Side-chain swaps in a minibinder against a replication initiation protein

The target, a replication initiation protein from Gammaproteobacteria: MQPYLVHLNQRFTTYELKRIADLTSTHSIRLFELLQQFRSTGFYRVSVAEFRELLELGPSYERYSNLKLKVIDPAIAELREKSGLLVELKTEKKGRAINRLTFTFRDDDQMK

The starting binder, 87 residues long: SDSDGTEVLKDILDHIEEIVNKDEGKASKEQRRFIRQIKILIRQIREALKEDNDEEIDKLFTQLIRLFIRYLLKRALDRKREEDEDQ

A model of the two together, with the target as the first chain:
Amino acid sequence: MQPYLVHLNQRFTTYELKRIADLTSTHSIRLFELLQQFRSTGFYRVSVAEFRELLELGPSYERYSNLKLKVIDPAIAELREKSGLLVELKTEKKGRAINRLTFTFRDDDQMK
Amino acid sequence: SDSDGTEVLKDILDHIEEIVNKDEGKASKEQRRFIRQIKILIRQIREALKEDNDEEIDKLFTQLIRLFIRYLLKRALDRKREEDEDQ
Repeated sequence: MQPYLVHLNQRFTTYELKRIADLTSTHSIRLFELLQQFRSTGFYRVSVAEFRELLELGPSYERYSNLKLKVIDPAIAELREKSGLLVELKTEKKGRAINRLTFTFRDDDQMK
Repeated sequence: SDSDGTEVLKDILDHIEEIVNKDEGKASKEQRRFIRQIKILIRQIREALKEDNDEEIDKLFTQLIRLFIRYLLKRALDRKREEDEDQ
């Protein structure tokens, strides 16, 4: 019989689970919630429009520069600092506008 | 000894329960509903551990983590709303 935590460990590390209660930003918690659904692949691609809907963002983040500066970058930083989830972002443009986000993520093995 | 995965799971359940117990005294009515459901899931996982039912444990743990994250989000949103109203 395989230990169930080998299977569960593909979804969360023990360290992450003990530390997610320390997250204070709603944006960090919402980003964590989205990414955990794709833990088995470590990859999540989404349109900017859908991302705004999923995080329930208001109109003050319509400009991508504000979205990145005030929502995405701080959330990635808090997840790294407090939960040990390492997140990288790549963007794609349609015309001159950024319209798609690609998140790749993995656990910080050094925290074991 | 050879139950390292079981001990890790028990430690996680204890940790989540400790957090929600500390919160309970100051929790809103809605937050207490989350806490009650979290405690129910924890009890169910502990029972499934006694039965060594790996499939049920995995199912319930997934539900617990999703619910705990939503509780944390609710708590954070409520704190932000209260701060904005005090300004």

The binder meets the target with helices 1 and 3. At the start, helix 1 runs past target Y4, T14, L17, K18 and A21, while helix 3 covers a largely nonpolar stretch that includes target L8, F12, I20, I29 and F32 and forms a salt bridge to target E33. All structures and outcomes here are computed predictions, and none comes from an experiment.

Each variant is built on the reference, the best design so far, and compared with it. Residues belong to the binder unless marked as the target's.

1. Problem: What does F61Y/I69F, in helix 3, do to the starting design? Solution: It gives a poorer predicted binder. F69 reaches more of the target's nonpolar surface, adding F12, I20 and I29, but Y61 gives up the contact F61 had with target L8. The binder moves, H15 loses its hydrogen bond to the backbone of target K18, and I65 leaves target L17. The added bulk may cost more than it brings.

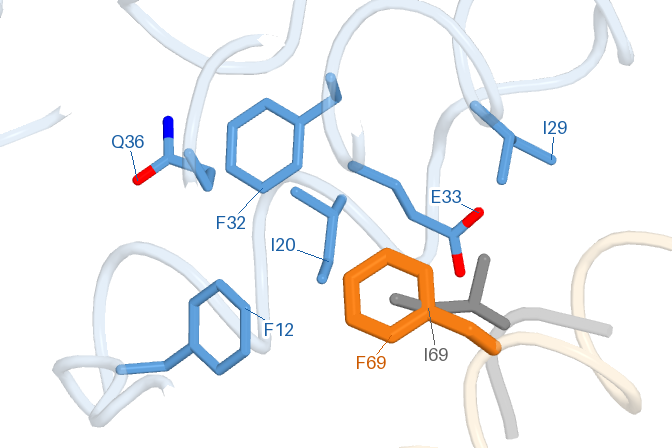
I69F near target F12, I20, I29, F32 and E33, with the old side chain gray, the new one orange and target residues blue. The close-ups each come from a single predicted structure, whose polar contacts are dashed; only those that persist from model to model count as bonds in the text.

2. Problem: How does T6Y/L72Y fare? Solution: This variant is a much poorer predicted binder. In the reference, T6 in helix 1 hydrogen-bonds to target Y4, and L72 in helix 3 rests against target I20 and A21. The variant cannot be placed reliably on the target, so its contacts are unknown. Either tyrosine could be too bulky for its site.

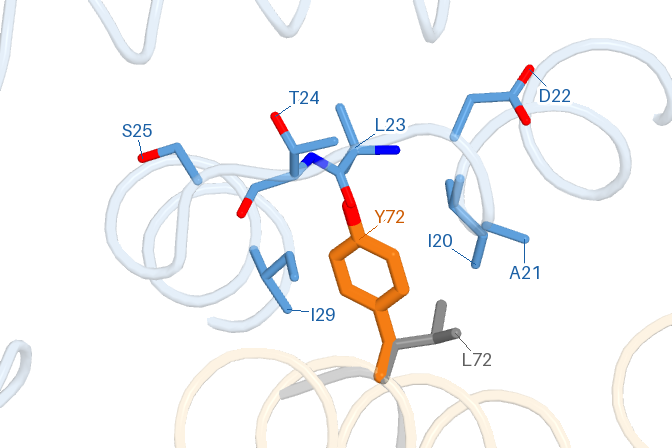
L72Y laid onto the earlier design's pose, near target I20, A21, L23 and I29.

3. Problem: What follows from L9I in helix 1? Solution: Predicted binding is about the same, and the reference stays. L9 lies against target Y4, whereas I9, which branches closer to the backbone, keeps no lasting contact as the binder repositions. The contact with target Y4 therefore seems dispensable here.

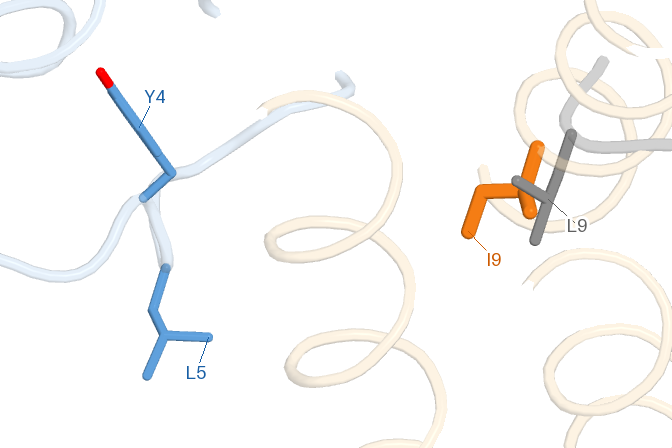
L9I beside target Y4 and L5.

4. Problem: What is the effect of I19V, further along helix 1? Solution: The variant is a comparable predicted binder and is not kept. Valine is one carbon smaller than isoleucine but still meets target A21, which is probably why little changes in this design.

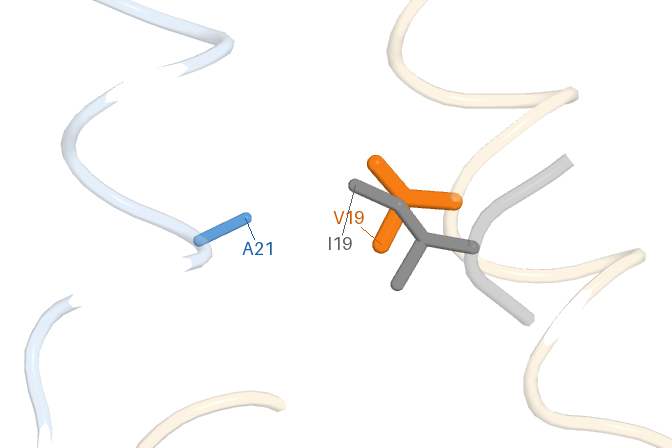
I19V beside target A21.

5. Problem: How does L49I/D54E compare with the reference? Solution: It is neither a better nor a poorer predicted binder, so it is set aside. L49 in helix 2 only grazes target Y4, and D54 in helix 3 grazes target Q2 and Y4. Neither replacement holds a contact. Both swaps conserve the chemistry at the rim of the site, where there was apparently little to lose.

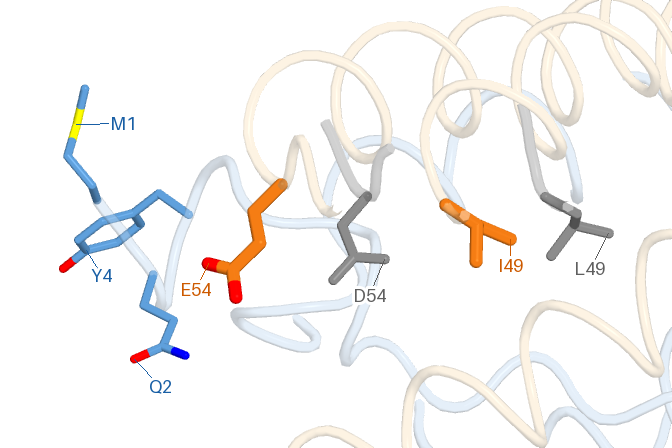
L49I and D54E near target M1, Q2 and Y4.

6. Problem: What happens with T62D/R70N in helix 3? Solution: A much poorer predicted binder results. T62 has no lasting target contact in the reference, while R70 forms the salt bridge to target E33. Neutral asparagine cannot replace that charge pairing, and aspartate adds a negative charge nearby. With no dependable model of the complex, either swap could be responsible.

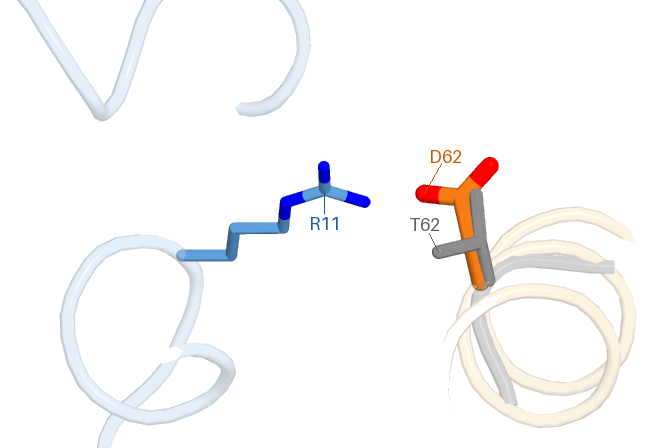
T62D laid onto the earlier design's pose, near target R11.

7. Problem: What does D58V/F61S do in helix 3? Solution: It makes a better predicted binder and becomes the reference. D58 merely brushes target H7, whereas V58 settles against target N9 and Q10. Small S61 gives up the phenylalanine's contact with target L8 and lightly meets target T13 and L17. The binder takes a new position, in which L9 reaches target T14, I12 reaches target K18, and H15 trades its hydrogen bond to the backbone of target K18 for one to target D22. Shedding a charge and a bulky ring may allow this seating, but the two effects cannot be separated.

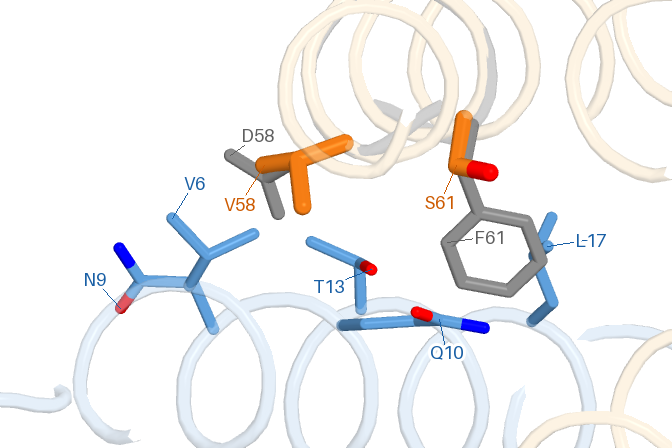
D58V and F61S, with the old binder laid onto the new pose, near target N9, Q10, T13 and L17.

8. Problem: How does V8E in helix 1 change the prediction? Solution: The variant is a better predicted binder and is carried forward. V8 sits against target T14, while E8 forms a salt bridge with target K18. L9 loses its own contact with target T14, but the new pairing of opposite charges plausibly outweighs that.

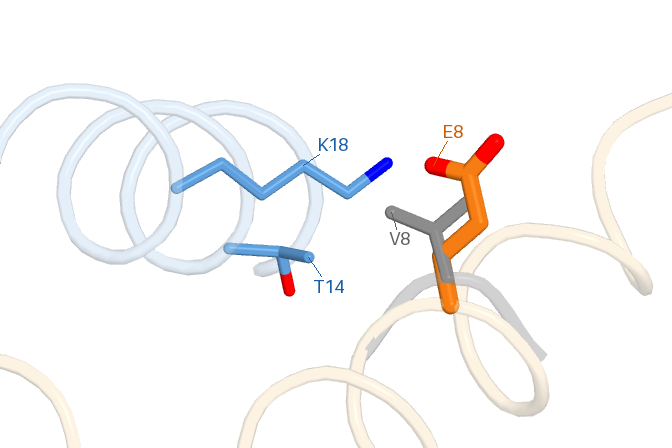
V8E with target T14 and K18.

9. Problem: What comes of E8K/I16L, both in helix 1? Solution: This is a better predicted binder, and both swaps enter the reference. K8 gives up the salt bridge to target K18 and only skims target T14 and K112. Position 16 moves its contact from target L17 to target A21, and L9 regains target T14. The salt bridge is evidently not essential, and improved nonpolar packing may make up for it.

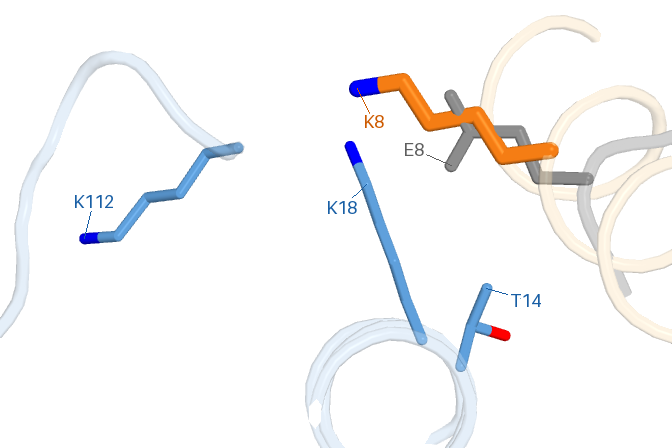
E8K near target T14, K18 and K112.

10. Problem: Where does V58A/L73A, in helix 3, leave the design? Solution: It leaves a much poorer predicted binder. V58 now spans target L8, N9 and Q10, and A58 holds none of them. L73 covers target T26 and I29, whereas A73 hardly reaches the latter. I69 picks up target I29, but L72 loses target I20 and L9 loses target T14. Alanine is probably too small at one or both positions.

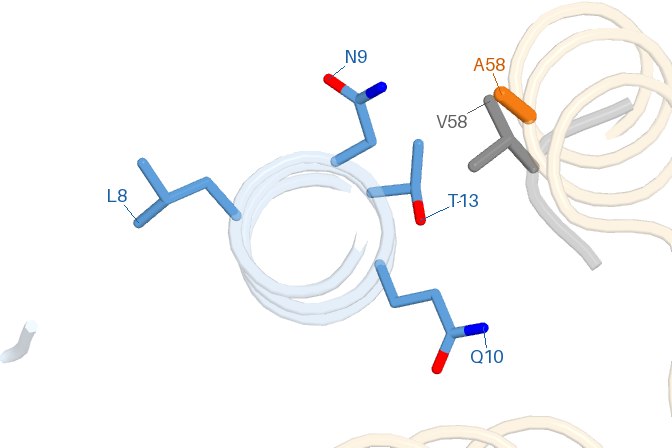
V58A near target L8, N9, Q10 and T13.

11. Problem: What does L16I do by itself? Solution: The result is a much poorer predicted binder. Position 16 leaves target A21 and returns to target L17, and V58 gains a contact with target V6. Leucine and isoleucine are equal in size, so shape or helix preference is the likely cause. This single swap suggests that I16L contributed to the gain in variant 9.

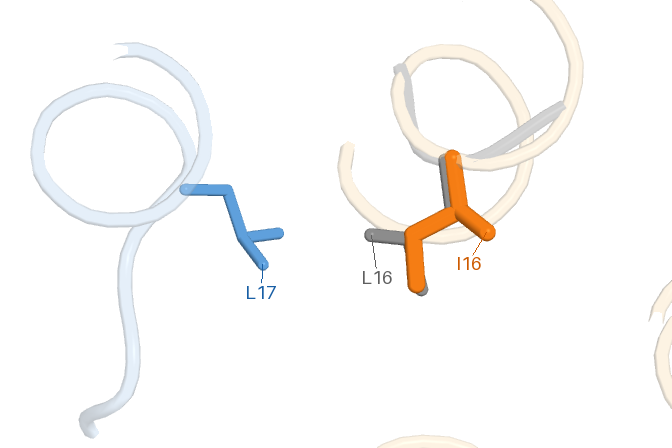
L16I, with the old binder laid onto the new pose, beside target L17.

12. Problem: How does V58Q/T62M in helix 3 perform? Solution: It is a poorer predicted binder. Q58 hydrogen-bonds to target N9 but lacks the valine's contacts with target L8 and Q10. M62 leans on target T13, which T62 only brushes, and L9 loses target T14. The new hydrogen bond and methionine contact apparently do not repay the lost packing.

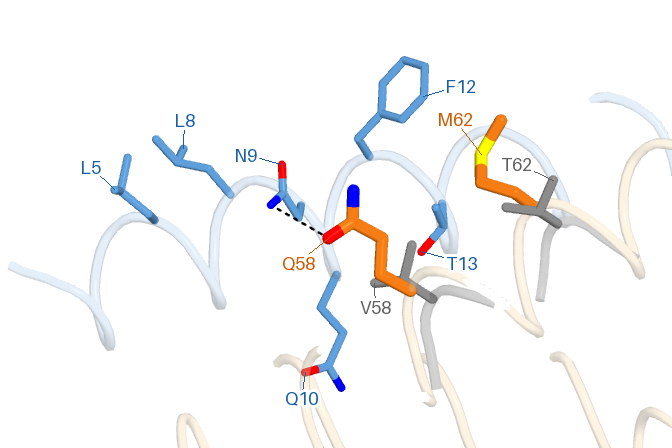
V58Q and T62M near target L5, L8, N9, Q10 and T13.

13. Problem: What is the outcome of K8W/L72V? Solution: The pair gives a much poorer predicted binder. Where K8 is almost free of the target, W8 lies against target L5, L8 and L17 and hydrogen-bonds to target T14. V72 keeps the leucine's contact with target I20 and adds target A21 and I29. However, the binder is displaced: L9, H15 and L16 lose target T14, D22 and A21 respectively, and R66 nears the like-charged target R11. The new contacts seem to come at the expense of the overall fit.

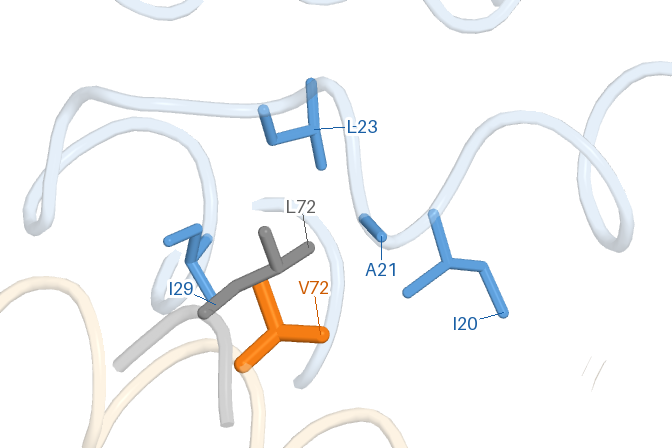
L72V near target I20, A21, L23 and I29.

14. Problem: What does I19V/V58L bring? Solution: A poorer predicted binder emerges. V19 has only a faint contact with target A21, where I19 sits firmly, and L58 retains target N9 but not target L8 or Q10. I19V made little difference in variant 4, which points toward V58L. That was a different reference, though, and here both positions lose contact.

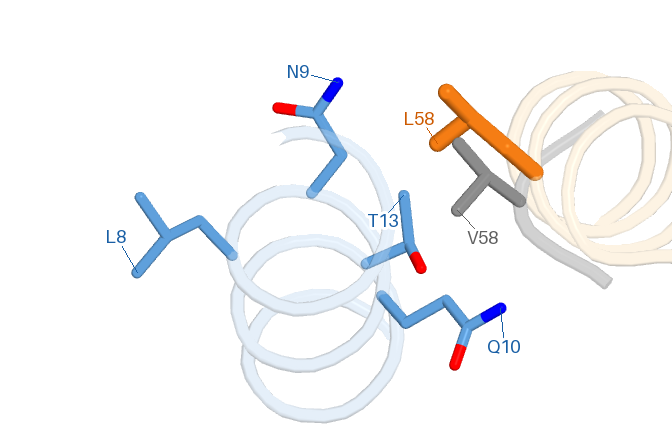
V58L near target L8, N9, Q10 and T13.

15. Problem: How does the design respond to L64A/R79Y in helix 3? Solution: It becomes a much poorer predicted binder. L64 rests on target L17, which A64 cannot reach. Y79 meets target T24, where R79 had no lasting partner. The binder slides, giving K8 and I12 new neighbours but separating L9 from target T14, I12 from target K18 and H15 from target D22. Losing the leucine may unseat helix 1, although the tyrosine could also contribute.

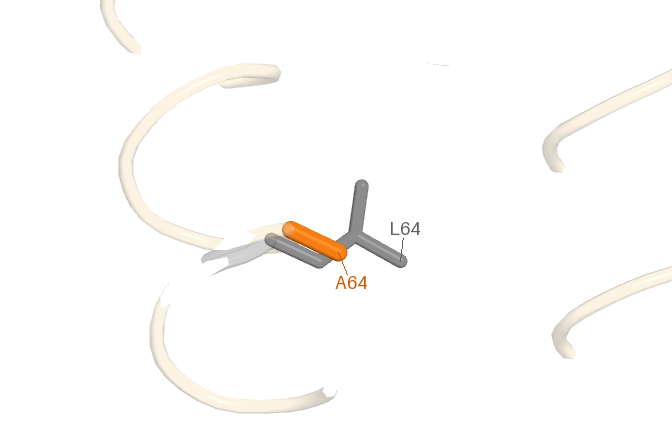
L64A, with the old binder laid onto the new pose and no target residue close enough to be drawn.

16. Problem: What does L16I/R79A do? Solution: The variant is a much poorer predicted binder. I16 contacts target L17 in place of target A21, and neither R79 nor A79 engages the target. L16I alone caused a large drop in variant 11, so it is probably enough to explain this one.

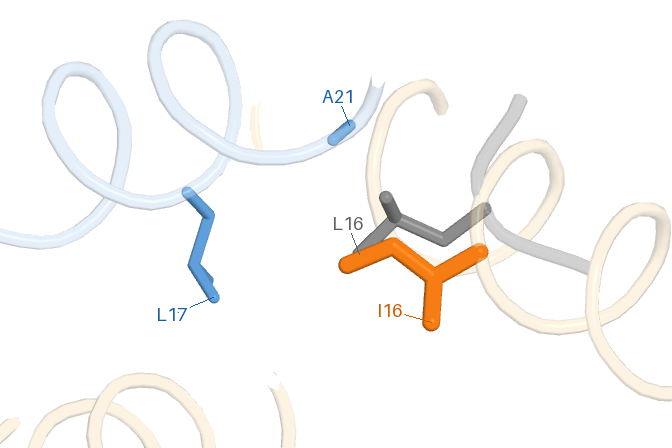
L16I with target L17 and A21.

17. Problem: What is predicted for L9Y/V58L? Solution: It is a much poorer predicted binder. Y9 keeps the leucine's contact with target T14 and extends to target L17. L58 again holds only target N9, losing target L8 and Q10, and neighbouring I57 also parts from target Q10. The pattern at 58 echoes variant 14, and the larger ring at 9 may add crowding.

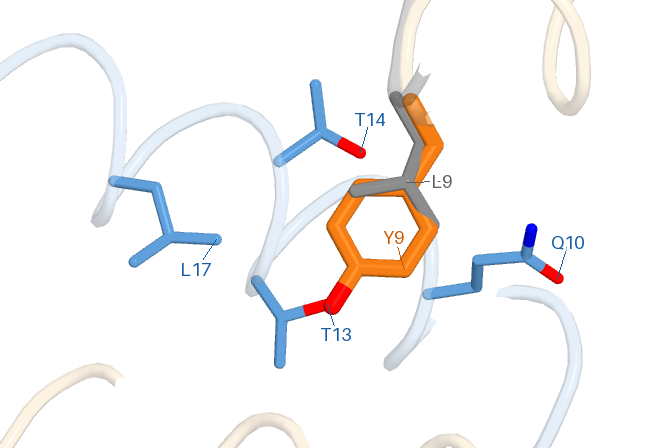
L9Y near target Q10, T13, T14 and L17.

18. Problem: How does T6R/R66I turn out? Solution: A much poorer predicted binder comes from this pair. R6, like T6, just skims target Q10. In helix 3, the long side chain of R66 lies against target L5, a contact that shorter I66 fails to keep, and F68 loses target A21. These modest contact changes do not fully explain the size of the drop.

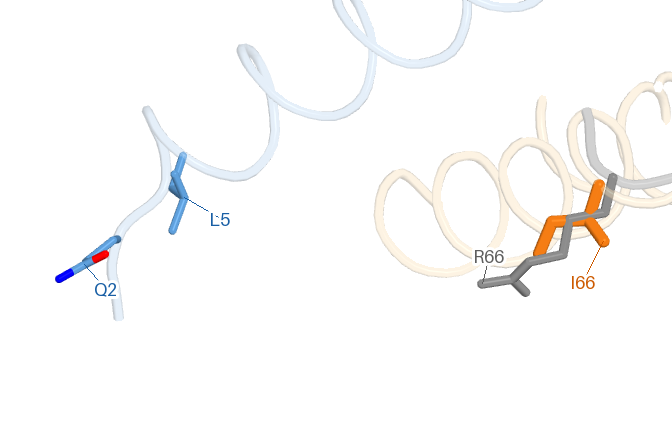
R66I near target Q2 and L5.

19. Problem: What does T62F/I65F do in helix 3? Solution: It gives a roughly equal predicted binder, and the reference is unchanged. T62 lightly meets target L5 and T13, while F62 covers target Y4, L8 and T13. F65 keeps target E16 and L17 but exchanges target L5 and T13 for target I20 and F32. The G5 backbone gains a hydrogen bond to target Q10 and I69 gains target F32, while F68 loses target A21. The rings appear to be accommodated without a net benefit.

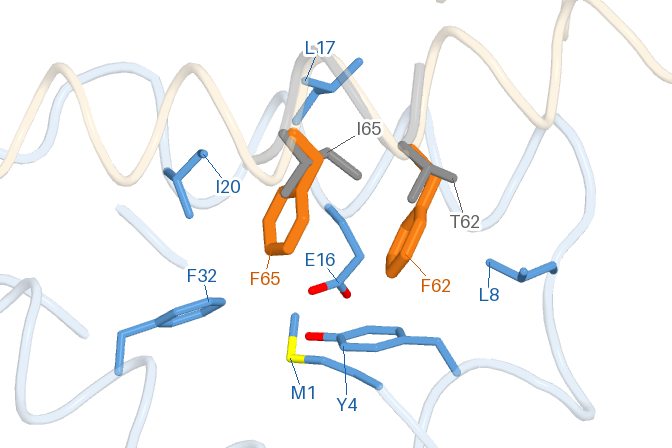
T62F and I65F near target Y4, L8, E16, L17, I20 and F32.

The best design overall is variant 9, which carries V8K/I16L/D58V/F61S relative to the start. It is a much better predicted binder than the starting design, and its interface is modelled with confidence.

Its sequence: SDSDGTEKLKDILDHLEEIVNKDEGKASKEQRRFIRQIKILIRQIREALKEDNDEEIVKLSTQLIRLFIRYLLKRALDRKREEDEDQ

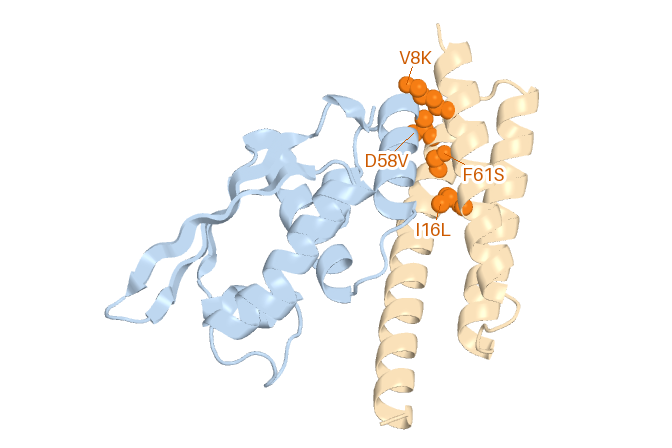
The whole final complex, with the target pale blue, the binder pale orange and the side chains that differ from the start as orange spheres.

For this target, the predictions favor a mostly nonpolar face across two helices. On helix 1, L9 meets target T14, I12 meets target L17 and K18, and L16 and I19 meet target A21, with H15 supplying a hydrogen bond to target D22. The clearest preference is leucine over isoleucine at 16. Position 8 takes either charge: glutamate improves on valine, and lysine, never tested alone, appears in the best design.

On helix 3, the predictions favor compact valine at 58, against target L8, N9 and Q10, together with small serine at 61. Alanine, glutamine and leucine at 58 all appear in poorer predicted binders, though always with a second swap. L64 and I65 cover target L17, F68, I69 and L72 gather around target I20, and L73, A76 and L77 cover target T26. Phenylalanines at 62 and 65 are tolerated as a pair.

On the evidence of paired swaps, the predictions argue against alanine at 64 or 73, replacing R66 or R70, and large aromatic side chains at 6, 8, 9 or 72. Above all, they favor keeping both helices seated together, since variants that gain local contacts while pulling H15 from its target partner are poorer predicted binders unless, as in variant 7, it finds a new one.